Reading a nanobody's interface with Cupin

A glycine, set between a lysine and a methionine in a loop of the target protein Cupin, has no side chain to shield its backbone from the starting nanobody. Every structure and binding effect described here is predicted by computer, not measured.

Target sequence: MDNISYKVLLRTDRSWDGECYDPYPSGPPELSLLRYEIPPRAVVPWHRHFAPCVGMVVSGTLHVESRSGLWRVLEAGDALPEMVETAYRGIAGDEPVVVLVFHAGVKGMPTTIFDSP

Starting nanobody: EVQLLESGGGEVQPGGSLRLSCAASGFTFSDYQMSWYRQAPGKQREWVSTISDSGYTNYAESVKGRFTISRDNAKNTLYLQMSSLRAEDTAVYYCATRREEVDLSSGDGGQYWGQGTLVTVKP

Computed backbone of the complex, before any changes:
């Protein structure tokens, strides 16, 4: 007996820090999907996104924190509604982390900037 | 080696205009999205405008209607025409282009950056 099913992993109008997203930017779409491979205990530097985006941890444990001190721990299978225009960073746990990040972008608009170290 | 060199900065009165240029070398300029960013003293760097390789443009809300980005692929040059300048536009302006693959351990932040050009809008 074949059953097709789904489970909602994320449905939100807010980033993980609780801030409401602005409306989607206008313009021709440019979707992207990035695969981050993060060594154990490595730091993903402070960065900001410019359009709504979603991360999903494929494997490992990822800690995220904002400059204001908010934080979350993400395990494999967890989805993250990314912060927009506000910087945050990630820190891998003791195992390698793989994260997929989807950007609902617009041609002529950047997706991400990493802050100066 | 990718090189981006900004020019055209200077002092201007409120309401005035300036045109910034960014000379690019070391890559096939016409294949790349190009951006302007700016950083005011004591603030984080902010996005100003981007032009795609196919010519689509976009602007931060704070500069819409006042700034125009353009490119001349024959001259490998990016431009930013700024008008109706305000005191809050005072900043170092940077030319940038994105990378296709990034090793974050290098500390470059996933972008190639120019050295910047200072724009000062006097009171």
């Amino acid at each position: 007996m074949d059953n097709i099913s789904y489970k909602v992993l994320l449905r939100t109008d807010r980033s993980w820090d609780g801030e409401c997203y602005d409306p989607y930017p206008s313009g021709p779409p440019e979707l992207s999907l990035l695969r981050y491979e993060i060594p154990p205990r490595a730091v993903v530097p402070w960065h900001r996104h410019f359009a709504p985006c979603v991360g999903m941890v494929v494997s490992g444990t990822l800690h995220v924190e904002s400059r204001s001190g908010l934080w979350r721990v993400l395990e494999a299978g967890d989805a993250l509604p990314e912060m927009v225009e506000t910087a945050y960073r990630g820190i891998a746990g003791d195992e390698p982390v793989v994260v997929l990040v989807f950007h609902a972008g617009v041609k002529g608009m950047p997706t991400t900037i990493f802050d100066s170290p | 080696e990718v090189q981006l060199l900004e020019s055209g900065g200077g002092e201007v009165q409120p309401g005035g205009s300036l045109r910034l240029s960014c000379a690019a070398s070391g890559f096939t300029f016409s294949d790349y999205q190009m951006s302007w960013y700016r950083q005011a003293p004591g603030k984080q760097r902010e996005w100003v405008s981007t032009i795609s390789d196919s010519g689509y443009t976009n602007y931060a809300e704070s500069v819409k209607g006042r700034f125009t980005i353009s490119r001349d692929n024959a001259k490998n040059t990016l431009y930013l025409q700024m008008s109706s300048l305000r005191a809050e536009d005072t900043a170092v302006y940077y030319c940038a282009t994105r990378r296709e693959e990034v090793d974050l351990s290098s500390g470059d932040g996933g972008q190639y950056w120019g050295q910047g050009t200072l724009v000062t809008v006097k009171p």

Numbering is sequential along each chain, following no antibody scheme. Each round mutates the template, the best binder so far. Mutated residues belong to the binder, and the partners they contact belong to the target.

Is S52P + Y56T + G107Y likely to hurt the interaction?

Prediction: Yes, it likely does. Tyr56 in CDR2 originally rests against Pro28 and Lys107, Ser52 grazes Gly108, and Gly107 in CDR3 has no regular partner. The variant cannot be placed reliably, and no single mutation can be blamed.

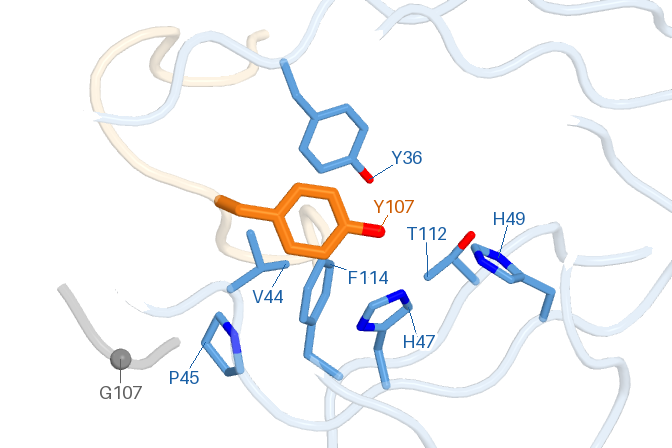
G107Y overlaid on the template's pose near target Tyr36 and Phe114, with the old residue gray, the new orange and the target blue. These views use one predicted model apiece and draw its polar contacts as dashes; the discussion ignores those that don't recur across predictions.

Would you expect Q33H + L104Q to help the binder engage?

Prediction: No, it should hinder engagement. No dependable pose emerges. Leu104 in CDR3 lies against Tyr36, Pro45 and Phe114, a nonpolar patch that may suit glutamine poorly, though changing Gln33 in CDR1 could also matter.

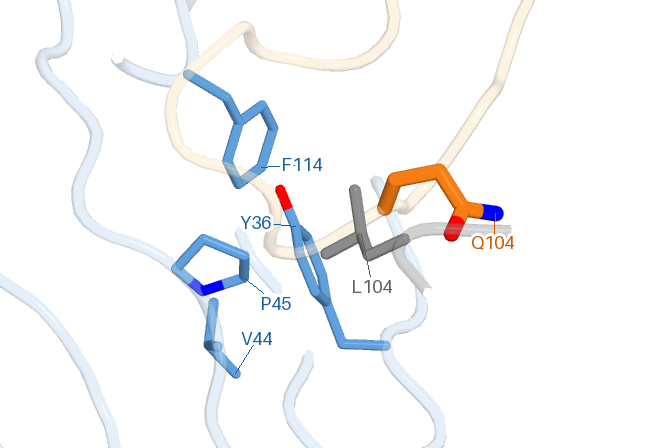
L104Q overlaid near target Tyr36, Pro45 and Phe114.

Does Q33N + T50Y make this a weaker binder?

Prediction: Yes, weaker. Thr50 in CDR2 sits against Gly108, where a tyrosine ring may lack room. The variant's placement is uncertain, and shortening the lightly engaged Gln33 may contribute.

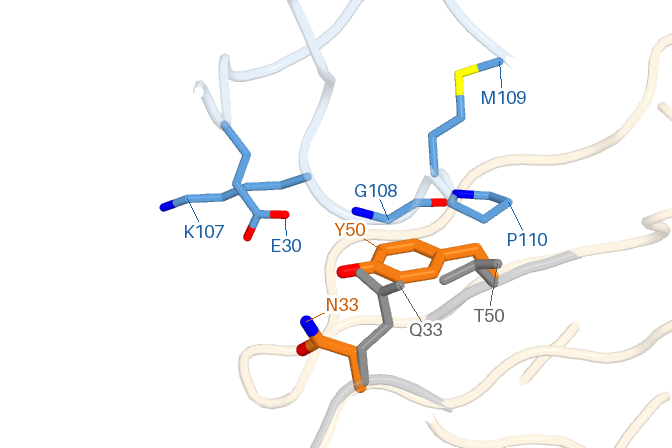
Q33N + T50Y overlaid near target Gly108 and Met109.

Is S52Q + Y56E likely to harm binding?

Prediction: Yes, probably. No convincing complex forms. Glutamate might attract Lys107, but it lacks the broad ring that Tyr56 lays against that lysine and Pro28, while glutamine adds bulk beside Gly108.

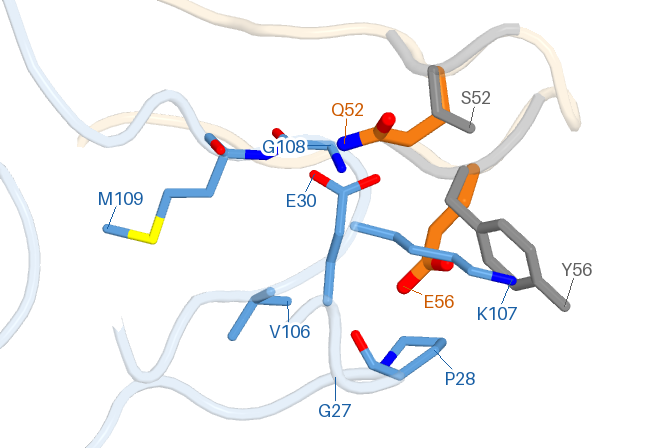
S52Q + Y56E overlaid near target Pro28, Lys107 and Gly108.

Would N58H + R98E + D103N help engagement?

Prediction: No, engagement seems unaffected, and the template stays. His58 in CDR2 keeps Gly108 and Met109 and adds Val106, while binder Gln33 settles against Gly108. These gains may offset the salt bridge lost between Arg98 in CDR3 and Glu30. Position 103 remains unengaged.

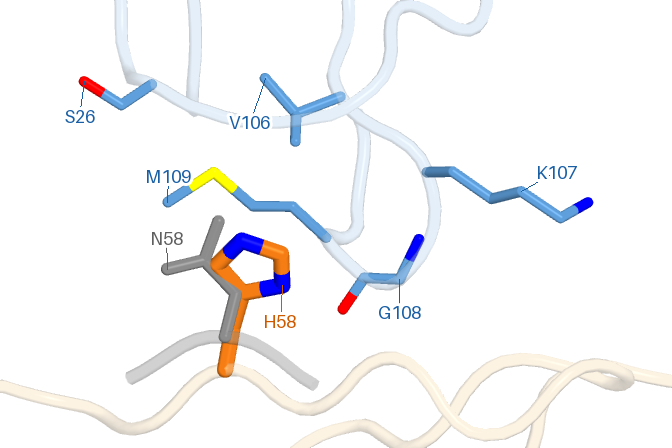
N58H beside target Val106, Gly108 and Met109.

Does N58Y weaken the binder?

Prediction: Yes, it does. Asn58 fits against Gly108 and Met109, whereas the variant has no trustworthy pose. Tyrosine may be too large to sit so near the loop.

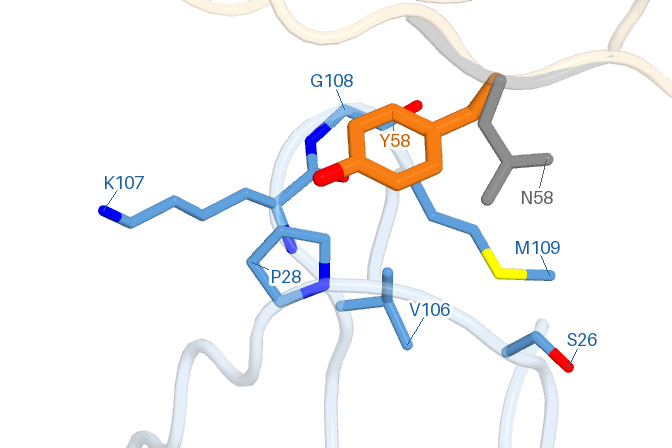
N58Y overlaid near target Gly108 and Met109.

Could you tell me whether L104I hurts the interaction?

Prediction: No, it should actually help. Ile104 keeps Tyr36, Pro45 and Phe114 and also reaches Val44, suggesting that its branching suits this patch. Binder Asn58 gains a hydrogen bond to the Gly108 backbone, although binder Trp113 leaves target Ile113. This becomes the template.

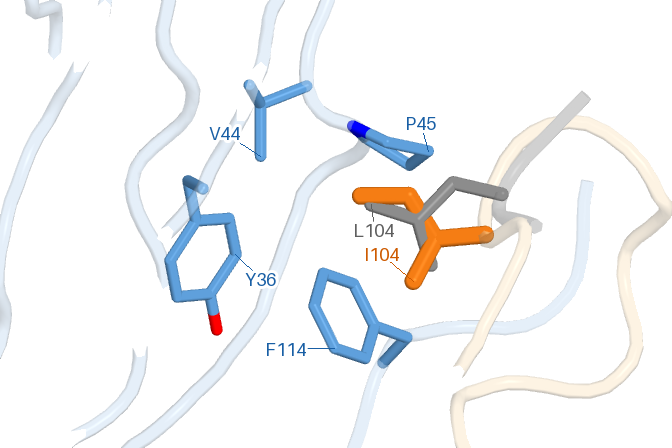
L104I among target Tyr36, Val44, Pro45 and Phe114.

Would you expect Y56H to help?

Prediction: No, it should hinder engagement greatly. The smaller, more polar ring keeps Lys107 but loses Pro28. Binder Gln33 and Asn58 lose their hydrogen bonds to Gly108, and Thr50 leaves Met109, so tyrosine may brace the whole loop contact.

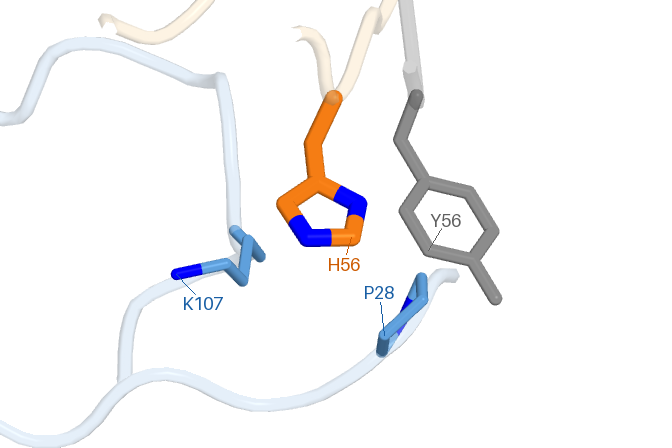
Y56H beside target Pro28 and Lys107.

Does N58H alone make a weaker binder?

Prediction: Yes, much weaker. It removes an amide that hydrogen bonds to the Gly108 backbone, and no reliable pose remains. Histidine is tolerated in the earlier triple mutation, so its cost apparently depends on the surrounding sequence.

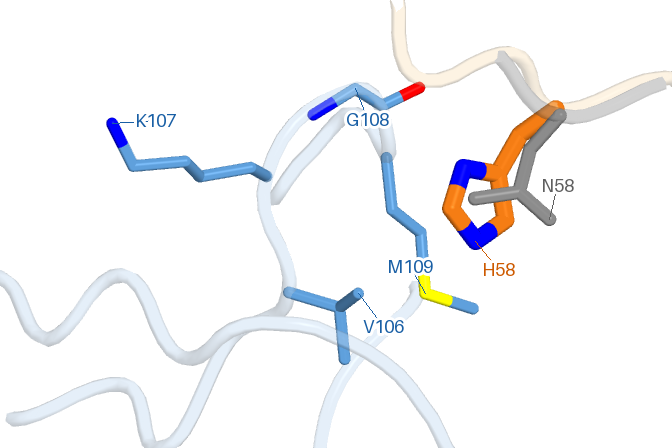
N58H near target Lys107, Gly108 and Met109.

Is S54Y + I104L likely to hurt?

Prediction: Yes, badly. Leucine undoes the favorable Ile104, while tyrosine replaces a small CDR2 serine that just brushes Lys107. With the variant's placement unresolved, their shares of the loss are unclear.

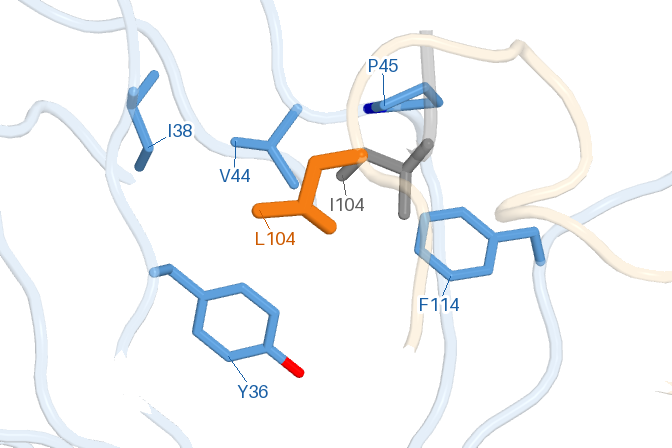
I104L near target Tyr36, Val44 and Phe114.

Would Q33L + T50E improve engagement?

Prediction: No, it should hinder it severely. No credible pose appears. Leucine cannot reproduce Gln33's hydrogen bond to Gly108, and glutamate may bury a charge where Thr50 meets Gly108 and Met109.

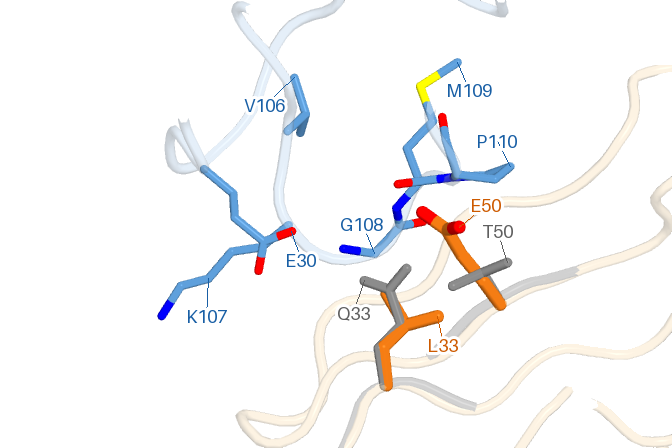
Q33L + T50E overlaid near target Gly108 and Met109.

Might Q33D make this a weaker binder?

Prediction: Yes, far weaker. The shorter aspartate cannot donate glutamine's hydrogen bond to Gly108 and finds no stable partner. Binder Asn58 also loses a bond to Gly108, and Arg98 its salt bridge. Repulsion from nearby target Glu30 may contribute.

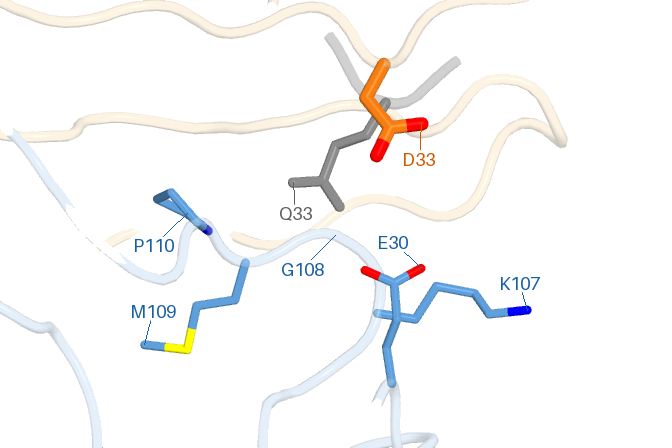
Q33D near target Glu30 and Gly108.

Is S54E + S106T likely to hurt the interaction?

Prediction: No, it should help. Glu54 turns a glancing contact with Lys107 into a salt bridge, while position 106 in CDR3 stays unengaged. The charge pair is a plausible cause, though not tested alone. Binder Gln44 and Trp113 regain packing, but Gln33's hydrogen bond, Arg98's salt bridge and Ile104's contact with Pro45 go. Both mutations enter the template.

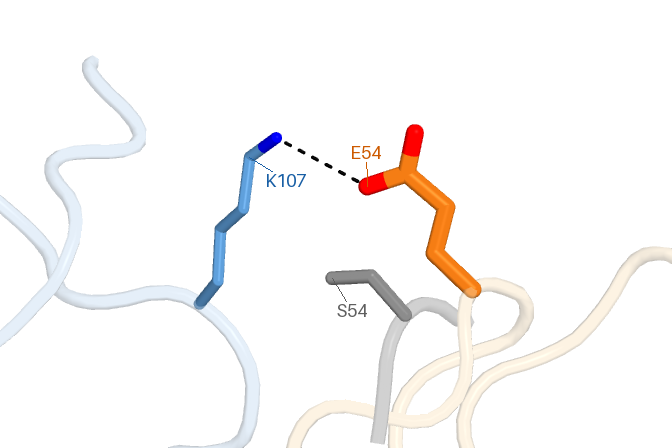
S54E beside target Lys107.

Would you expect R98E + D108N + Q111Y to help?

Prediction: No, binding seems unchanged, so the template stands. All three original CDR3 residues only skim the target. Tyr111 gains a hydrogen bond to the Thr112 backbone and binder Gln33 regains its own to Gly108, perhaps balancing the packing lost by binder Gln44 and Trp113.

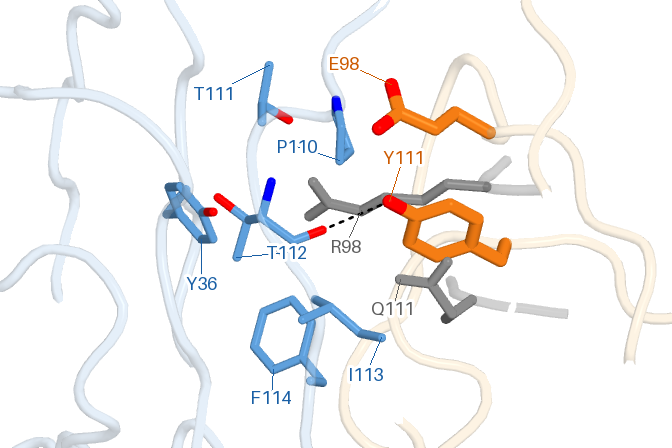
R98E + Q111Y near target Pro110, Thr111 and Thr112.

Does N58L + D108I + Q111Y weaken the binder?

Prediction: Not weaker; stronger, in fact. The binder shifts, trading Asn58's hydrogen bonds to the Lys107 and Gly108 backbone for Leu58's nonpolar contacts with Phe50, Pro110 and Ile113. Tyr111 meets Pro117, and Ile108 has no regular partner. Framework Tyr37 and Arg45 now bond to target Phe114 and Ser116. The gain may reflect this whole rearrangement, and all three mutations carry forward.

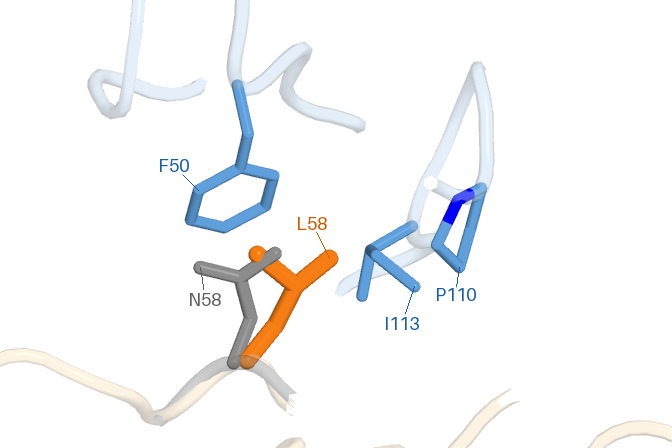
N58L near target Phe50, Pro110 and Ile113, with the old binder laid onto the new pose.

Is Y56W + S105F likely to harm binding?

Prediction: Yes, greatly. Trp56 keeps Val106 and Met109 but exchanges Gly108 for Pro110. In CDR3, Phe105 reaches Ile38 and Val44, where serine only grazes Pro39. The added bulk may unseat CDR2, since Glu54 loses its bonds to Lys107 and Gly108, and Leu58 leaves Ile113.

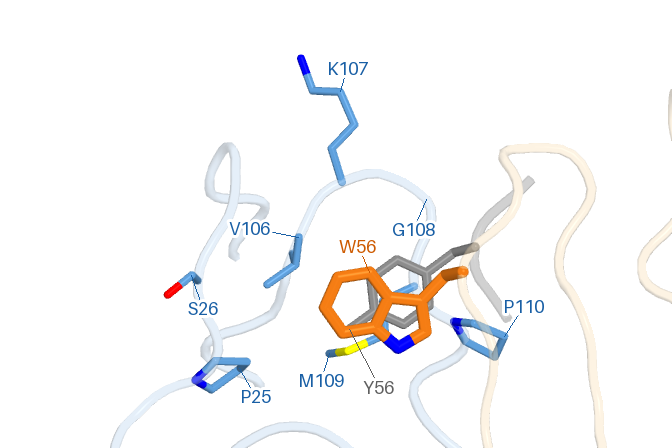
Y56W near target Val106, Met109 and Pro110.

Would L58H help the binder engage?

Prediction: No, it should hinder engagement sharply. The variant has no dependable placement. Polar histidine is probably a poor substitute for leucine among the nonpolar Phe50, Pro110 and Ile113.

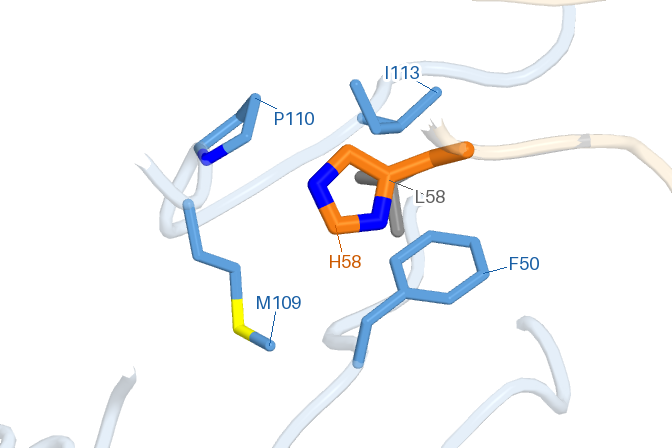
L58H overlaid near target Phe50, Pro110 and Ile113.

Does Q33D weaken the present template?

Prediction: Yes, by a wide margin, and no reliable pose is found. Gln33 now only brushes Pro110, so the contacts do not explain so large a loss.

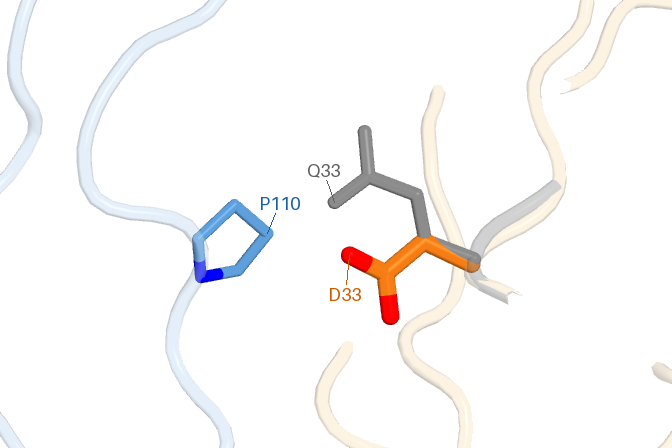
Q33D overlaid near target Pro110.

The best design overall carries S54E + N58L + L104I + S106T + D108I + Q111Y. It is predicted to bind far better than the start, with moderate confidence in its modelled interface.

Final sequence: EVQLLESGGGEVQPGGSLRLSCAASGFTFSDYQMSWYRQAPGKQREWVSTISDEGYTLYAESVKGRFTISRDNAKNTLYLQMSSLRAEDTAVYYCATRREEVDISTGIGGYYWGQGTLVTVKP

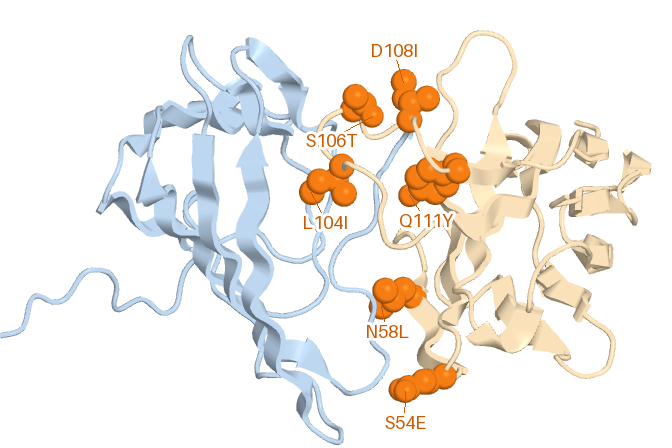
The final complex, with the target pale blue, the binder pale orange and the side chains that differ from the start as orange spheres.

The predictions favor a binder whose CDR2 fits the target stretch from Val106 to Ile113: glutamate at 54 to pair with Lys107, tyrosine at 56 across Val106, Gly108 and Met109, and leucine at 58 against Phe50, Pro110 and Ile113. Small Thr50 and Ser52 complete that surface. In the framework, Trp47 covers target Phe50 and Ile113 and Lys64 pairs with Glu85, while Tyr37 and Trp113 join CDR3's Tyr111 around target Pro117.

They also favor keeping glutamine at binder position 33, and isoleucine over leucine at 104, although neither is a main contact in the final pose. The clearest things to avoid are aspartate at 33, histidine at 56, and histidine or tyrosine as a lone change at 58. Bulky or charged residues at 50 and replacements at 52 also look unfavorable, but are seen only alongside other mutations.